The target was NPC intracellular cholesterol transporter 2 homolog a-like, from the cat flea Ctenocephalides felis.

Target sequence: MRLFVVFSYYCALGSSSYKSLQNVSDRNTPLPDSVEVAGCDRLPCSLKRGTDSLTEVKLTLPSDTATLAPYVKAKVGGLTVPYPLPPHLNNACDHLNDGAQCPLKKGDQVTYNLKVPVLQSYPSINLDLMVSLVDDSNESVVCFKIPCKVV

Starting nanobody (VHH), numbered sequentially along the chain: QVQLVESGGGSVQAGGSLRLSCAASGSTSNIIIYGWFRQAPGKEREGVAALITFLGYTYYANSVKGRFTVSLDNAKNTVYLQMNSLKPEDTALYYCAAAKPDFSKDFLGGDADYWGQGTQVTVSA

Predicted structure:
């Protein structure tokens, strides 16, 4: 049984600005086919300090896709902030299963392996991880949210 | 258990600068958000700037973006608001606020755990 994600929100990423607070109402956003957080069978998912959180994201490409970039935000205390990934993790094309490589075609079904480092210095808090994959047209091809707690 | 004491308010002419300070004392190790709010006479209190301590990111209201800077000196447990290019519309009582890891709350909406007493900023034309 997979942890399924049913979120109703927009990835308000028509631009590359993670620094702005966006007061955008949620509308239909592209949901992944599935999201599976390693070691998480019940929300909120535990994020263990000093480890990497691993998430398998299955999606169907809505269009021909030459590049694919992950953008991660954290919502903490009503604030949404960028959660920047290190450079070796900021290209989703390099983290696809089964030899899949960009460019991808509309209708391709791929599995993206999301790795989110959780620093030892983080406090014990609840946060929502908000994840978007953005294509070469600067459009979000999938958006989802994972309620988490740092342990 | 956390006390917040603001200072640095005063009167300044439009175009001028002020630096507000907020000294935090007590059980501050679990504070994850510091912020500045303001309230002008006859208006609702509004969030001006906030800082998330463990990520180092800052937020600003659109009306102050580019003119105000929030920062934290961890060694002194002091939050600053540097206010540049001040306008008469910035005249208000400015409050420091802080929140602990209780994340059902809307900090920018005014749901902070601790509040200072406020410091007056007056900007004359």
């Amino acid at each position: 049984m997979r942890l399924f994600v049913v979120f109703s929100y927009y990835c308000a990423l028509g631009s590359s600005s993670y620094k702005s607070l966006q007061n955008v109402s949620d509308r239909n956003t592209p949901l992944p086919d599935s999201v599976e957080v390693a070691g998480c069978d019940r929300l909120p998912c535990s994020l263990k300090r000093g480890t990497d959180s691993l998430t398998e994201v299955k999606l169907t490409l809505p269009s021909d896709t030459a590049t694919l970039a992950p953008y991660v935000k954290a919502k903490v205390g009503g604030l949404t902030v960028p959660y920047p990934l290190p450079p070796h993790l900021n290209n989703a094309c390099d983290h696809l299963n089964d030899g899949a490589q960009c460019p991808l075609k509309k209708g391709d079904q791929v599995t993206y392996n999301l790795k989110v480092p959780v620093l030892q210095s983080y406090p014990s808090i609840n946060l929502d991880l908000m994840v978007s994959l953005v294509d070469d047209s600067n459009e979000s091809v999938v958006c989802f949210k994972i309620p988490c707690k740092v342990v | 258990q956390v006390q917040l004491v603001e200072s640095g308010g005063g009167s300044v002419q439009a175009g001028g600068s002020l630096r507000l300070s907020c000294a935090a004392s007590g059980s501050t190790s679990n504070i994850i958000i510091y912020g500045w709010f303001r309230q002008a006479p006859g208006k609702e209190r509004e969030g001006v700037a906030a800082l998330i301590t463990f990520l180092g990111y800052t937020y600003y209201a659109n009306s102050v973006k580019g003119r105000f800077t929030v920062s934290l000196d961890n060694a002194k447990n002091t939050v600053y608001l540097q206010m540049n290019s001040l306008k008469p519309e910035d005249t208000a009582l400015y409050y420091c606020a802080a929140a602990k890891p209780d994340f059902s709350k809307d900090f920018l909406g005014g749901d902070a755990d601790y509040w200072g007493q406020g410091t007056q900023v007056t900007v004359s034309a």

All structures, and every gain, loss or lack of change in binding, were computed rather than measured.

## Mutant 1: F54Y and F107Y

Binder F54, in CDR2, lay against target V76, Y122, P123 and I125, while F107, in CDR3, made a backbone-to-backbone hydrogen bond with target G77. With both changed to tyrosine, the nanobody was predicted to bind more weakly, and its position on the target became uncertain. A hydroxyl may have been costly in the largely nonpolar surroundings of position 54, though either substitution could have been responsible.

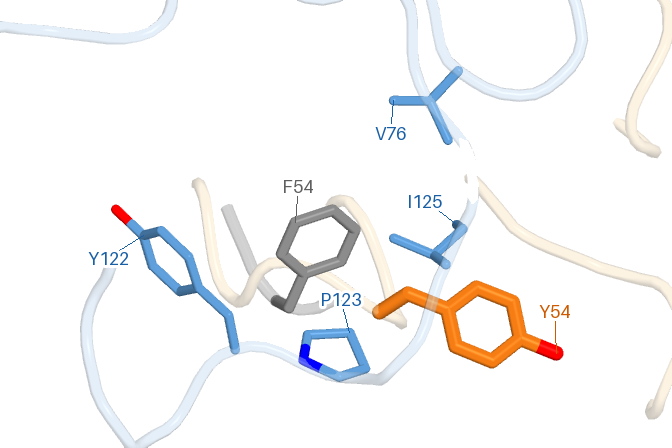
F54Y beside target V76, Y122, P123 and I125, with the old side chain gray, the new one orange and target residues blue. Only one of the repeated predictions is pictured each time, with dashes for its possible hydrogen bonds; a bond that most other predictions lack is treated as absent in the text.

## Mutant 2: F54H and F103Y

This pair altered F54 and CDR3 residue F103, which contacted target V76, I125 and N126. Predicted affinity fell, and no reliable complex emerged. Both substitutions added polarity to rings that had rested on valine and isoleucine, plausibly making them harder to bury.

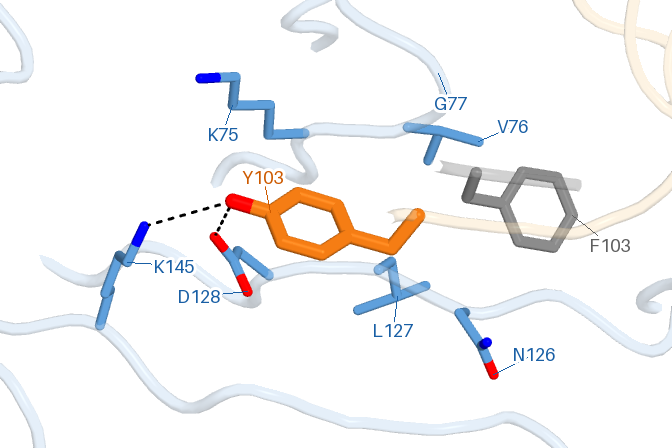
F103Y with nearby target residues including V76, G77, N126 and D128.

## Mutant 3: Y57F and D111Y

Y57, in CDR2, rested on target V81, P82 and P84, whereas D111, in CDR3, had no stable contact. Together the substitutions were predicted to strengthen binding, and both entered the parent sequence.

F57 kept the same partners, and Y111 made no lasting contact. Binder F103 gained target G77 and lost N126, and the F107 hydrogen bond disappeared. Phenylalanine may have suited the valine and proline surface better, but an indirect effect of Y111 on CDR3 was also possible.

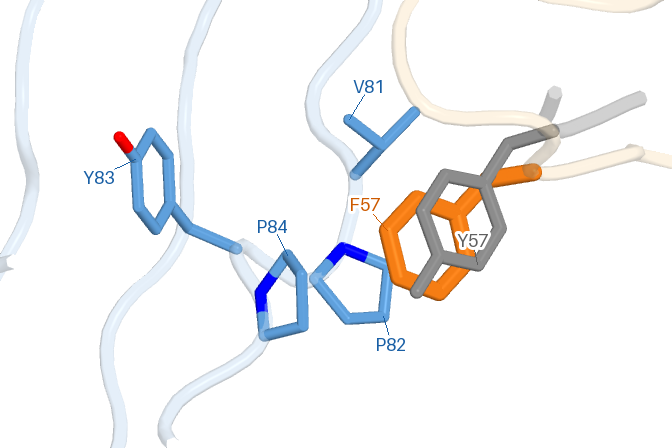
Y57F beside target V81, P82, Y83 and P84.

## Mutant 4: A99L and A112E

Neither of these CDR3 alanines touched the target consistently. Replacing them was expected to reduce affinity sharply, and the mutant could not be placed with confidence. Direct contacts did not explain this, although larger side chains might have disturbed the loop's shape.

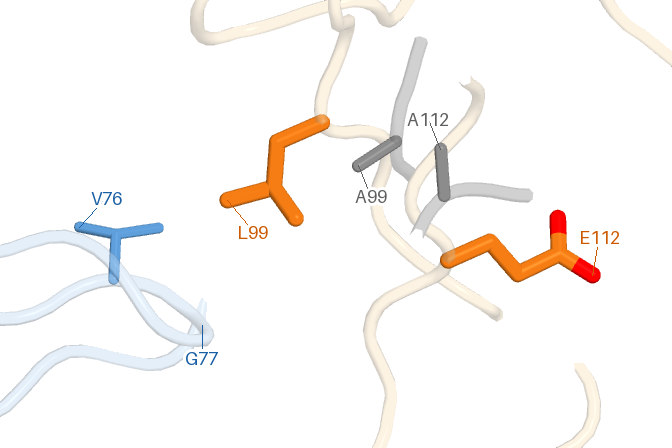
A99L and A112E, shown with target V76 and G77.

## Mutant 5: L55F and Y59F

In CDR2, L55 contacted target Y122, while Y59 had no regular partner. Predicted binding was greatly reduced, with no dependable binding geometry. A rigid ring at 55 may have crowded the target, but its effect could not be separated from that of Y59F.

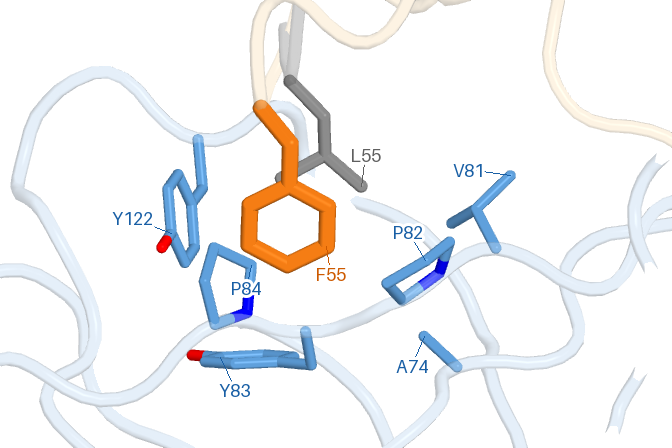
L55F amid target residues including V81, Y83 and Y122.

## Mutant 6: F103L and L108Y

In the parent sequence, CDR3 residues F103 and L108 touched target G77 and L79, respectively. The mutant was predicted to bind more weakly.

Neither new residue held a contact, and the nanobody shifted. Binder S29 formed a backbone hydrogen bond with target S124, I32 reached target I125, and F54 reached target A74. These gains apparently did not make up for the lost CDR3 packing.

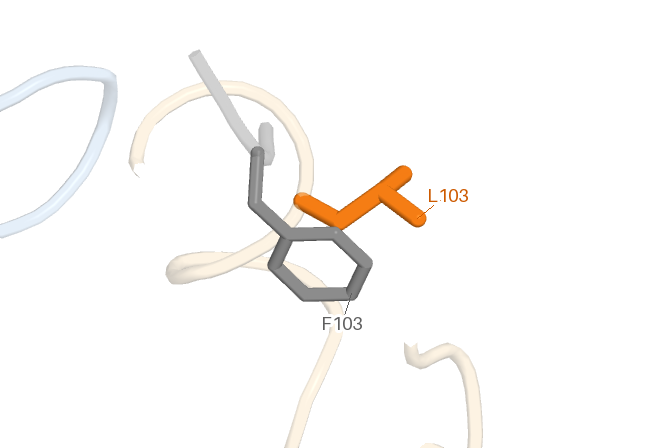
F103L with the old binder overlaid on the new pose and no target residue near enough to draw.

## Mutant 7: D113E

D113, in CDR3, had no persistent contact with the target. Lengthening it by one methylene, with the charge unchanged, was predicted to weaken binding and left the pose uncertain. The contacts offered no explanation, though the aspartate may have helped support the loop.

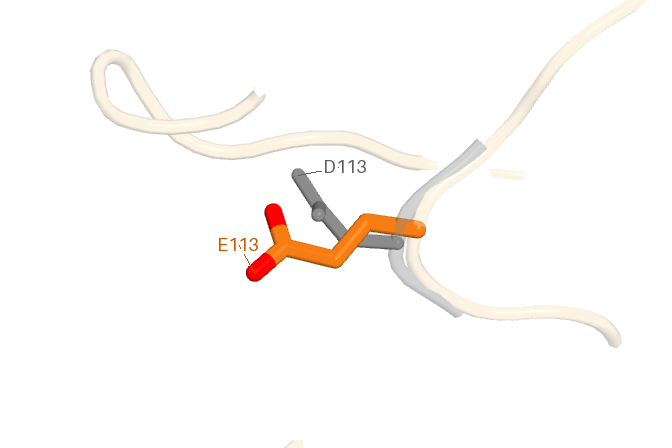
D113E overlaid on the earlier design's pose, with no target residue near enough to draw.

## Mutant 8: F54L and F103Y

Binder F54 sat against target V76, Y122, P123 and I125, and F103 against target G77. Predicted affinity fell steeply, and no trustworthy pose was found. Leucine preserved nonpolar character at 54, so the size or flatness of the ring may also have mattered. However, F103Y was present here as in mutant 2 and could have contributed to both losses.

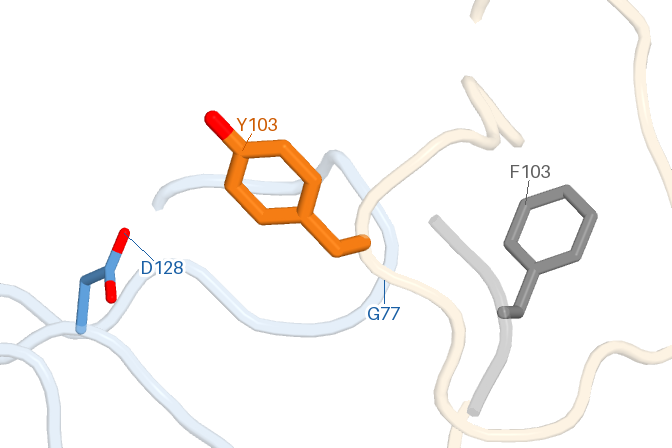
F103Y overlaid on the earlier design's pose, with target G77 and D128.

## Mutant 9: T58P and S104D

Neither T58 in CDR2 nor S104 in CDR3 made steady contact with the target. Predicted binding was improved, and both substitutions were carried forward.

The new residues also lacked stable contacts, but packing grew elsewhere: binder I32 met target I125, A50 met target L79, and I52 met target V76. Proline restricts the backbone and aspartate can stabilize turns, so either might have helped present the neighboring hydrophobic side chains.

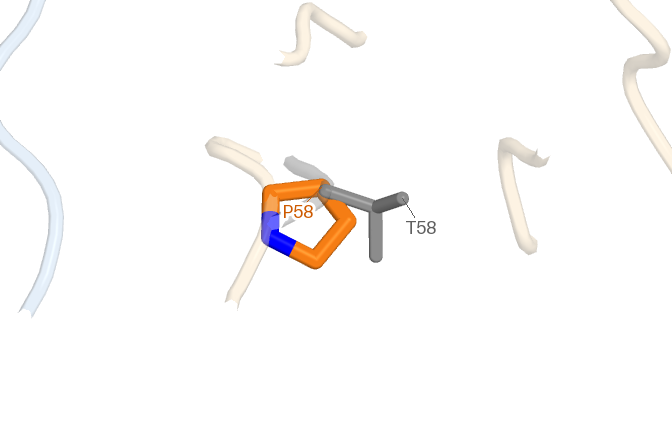
T58P, with no target residue near enough to draw.

## Mutant 10: Y59V

By this stage, CDR2 residue Y59 lay against target L79. Valine in its place was expected to enhance affinity, and it joined the parent sequence.

V59 only grazed target T80 and V81, so added packing did not explain the gain. A smaller side chain may have let the nanobody settle more comfortably against this strand, or valine's preference for extended backbones may have helped.

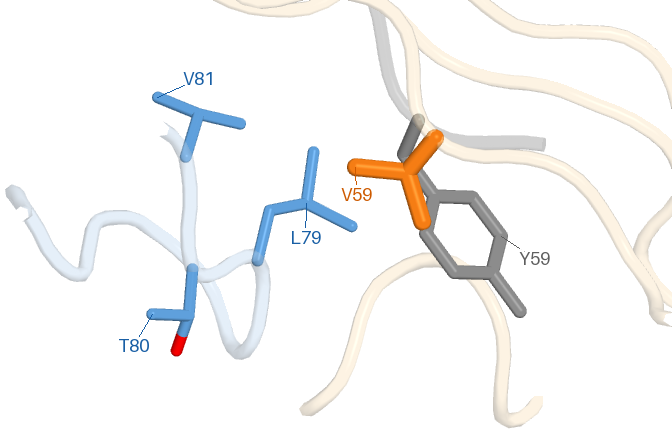
Y59V beside target L79, T80 and V81.

## Mutant 11: L55V and F107L

Binder L55 now contacted target V81 and Y83, and F107 again had its backbone hydrogen bond to target G77. The pair was predicted to weaken binding severely, leaving no well-defined complex. Valine may have been too short to reach the partners of L55, or losing the ring at 107 may have unsettled CDR3.

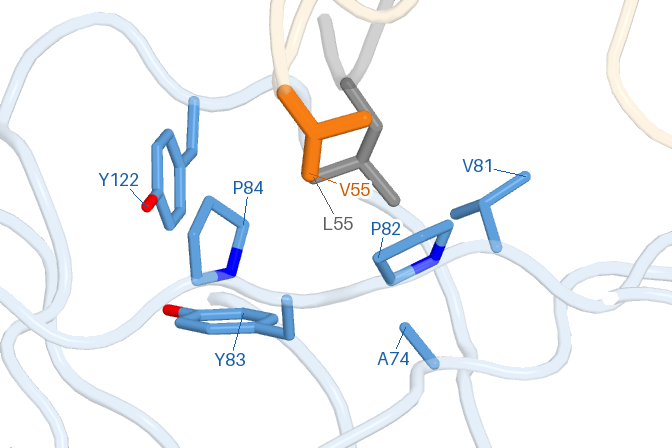
L55V amid target residues including V81, Y83 and Y122.

## Mutant 12: I33L and K105Q

I33, in CDR1, packed against target V76 and L79, while K105, in CDR3, only brushed target G77 and G78. Predicted affinity fell.

L33 made just marginal contact with target V76, G77 and L79, and Q105 remained as peripheral as the lysine. The looser packing suggested that isoleucine's branching fitted better, although the lost charge at 105 could also have mattered.

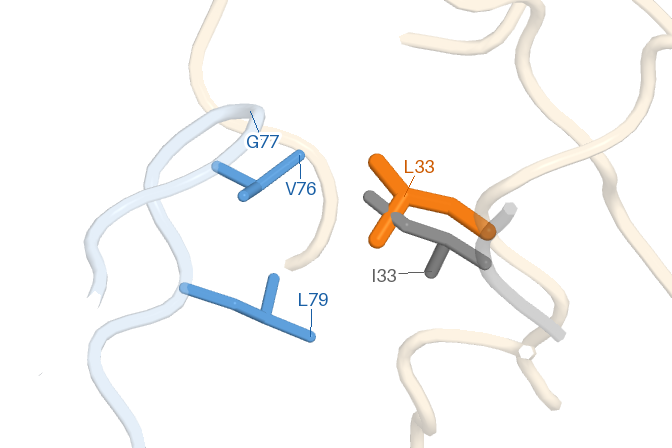
I33L beside target V76, G77 and L79.

## Mutant 13: I32F and F54M

Binder I32, in CDR1, and F54 both leaned on target I125, with F54 also touching target Y122 and P123. This mutant was predicted to bind far more weakly, and its placement was unresolved. Both replacements were hydrophobic, which pointed to shape: a bulkier residue at 32, a flexible chain at 54, or both may have spoiled the fit.

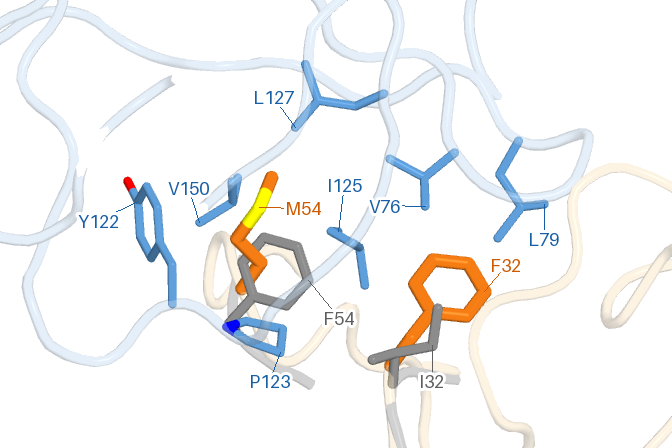
F54M and I32F with target residues including Y122, P123 and I125.

## Mutant 14: L108F

L108, in CDR3, rested against target L79. With phenylalanine there, predicted binding was essentially unchanged, and the parent sequence kept leucine. F108 touched the same target residue, suggesting that either nonpolar side chain could serve and that extra bulk added little.

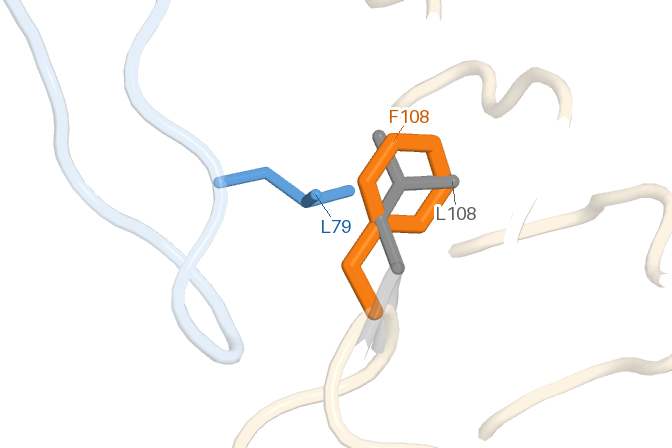
L108F beside target L79.

## Mutant 15: F54Y and P101L

Binder F54 covered target Y122, P123 and I125, and P101, in CDR3, also touched I125. The substitutions were expected to reduce affinity.

The nanobody moved, with Y54 retaining only target P123 while L101 stayed on target I125. Binder L55 exchanged target V81 for Y122, F57 gained target Y83, and V59 gained target V81. Binder I33 lost target V76, and F103 lost target G77. The hydroxyl may have displaced the ring at 54, or removing proline may have loosened CDR3.

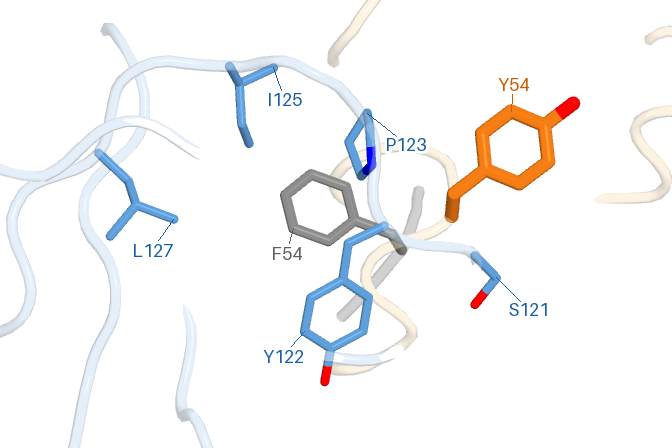
F54Y with target residues including Y122, P123 and I125.

## Mutant 16: F54Y and F107H

This pair changed the binder ring lying on target Y122, P123 and I125 and the residue hydrogen-bonded to target G77. Predicted binding was strongly reduced, with no credible pose. As in mutant 1, both phenylalanines had become more polar, which may have discouraged their burial, but their shares of the loss were unknown.

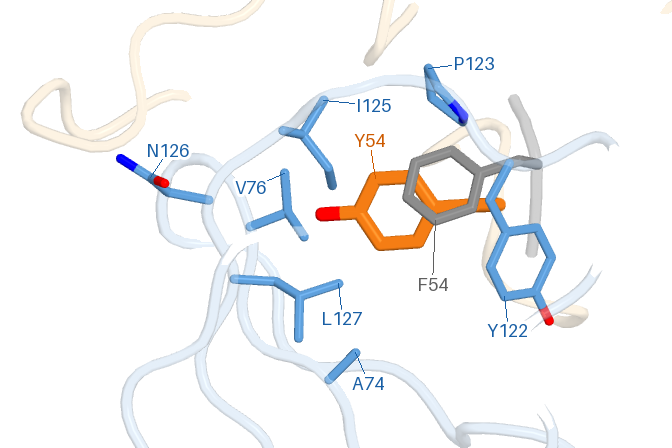
F54Y overlaid on the earlier design's pose, with target residues including V76, Y122, P123 and I125.

## Mutant 17: F107L

Here the only change was at binder F107, whose backbone bonded to target G77. Predicted affinity fell sharply.

L107 scarcely touched G77, and the hydrogen bond was gone. Leucine has the same backbone groups, so the phenyl ring probably helped hold the loop in position. This substitution alone could have accounted for mutant 11, leaving the effect of L55V open.

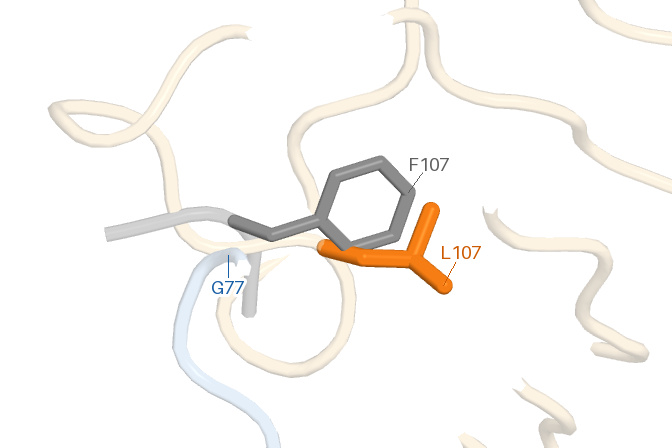
F107L beside target G77.

## The resulting design

The best design was mutant 10, carrying Y57F, T58P, Y59V, S104D and D111Y. It was predicted to bind much more tightly than the starting nanobody, with a confidently modelled interface.

Final sequence: QVQLVESGGGSVQAGGSLRLSCAASGSTSNIIIYGWFRQAPGKEREGVAALITFLGFPVYANSVKGRFTVSLDNAKNTVYLQMNSLKPEDTALYYCAAAKPDFDKDFLGGYADYWGQGTQVTVSA

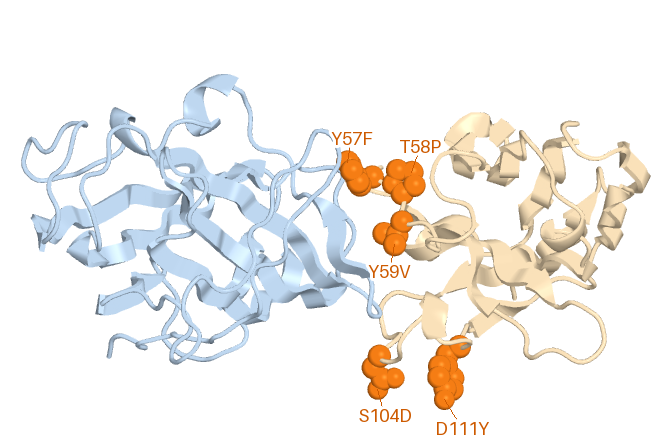
The final complex, with the target pale blue, the binder pale orange and side chains that differ from the start as orange spheres.

## What the target wants from a binder

The predictions favored closely fitted nonpolar side chains over two target segments, V76 to Y83 and Y122 to I125. On the first, binder I33 and I52 covered target V76 and L79, with A50 and L108 also on L79. Binder I52 and L55 met target V81, L55 reached Y83, and F57 lay on P82. On the second, binder F54 spanned target Y122, P123 and I125, joined at I125 by I32 and P101. Target G77 received packing from binder F103 and a backbone hydrogen bond from F107.

The clearest predicted preferences were for phenylalanine over leucine at binder position 107, valine over tyrosine at 59, and aspartate over glutamate at 113. Position 108 accepted leucine or phenylalanine. Paired substitutions gave less direct support for keeping phenylalanine at 54 and 103, isoleucine at 32 and 33, leucine at 55 and proline at 101.

The predictions argued against making the interface phenylalanines more polar or replacing them with aliphatic chains, and against enlarging A99 and A112 together. They also favored attention to residues outside the contact surface, since T58P with S104D improved predicted binding without either making a steady contact.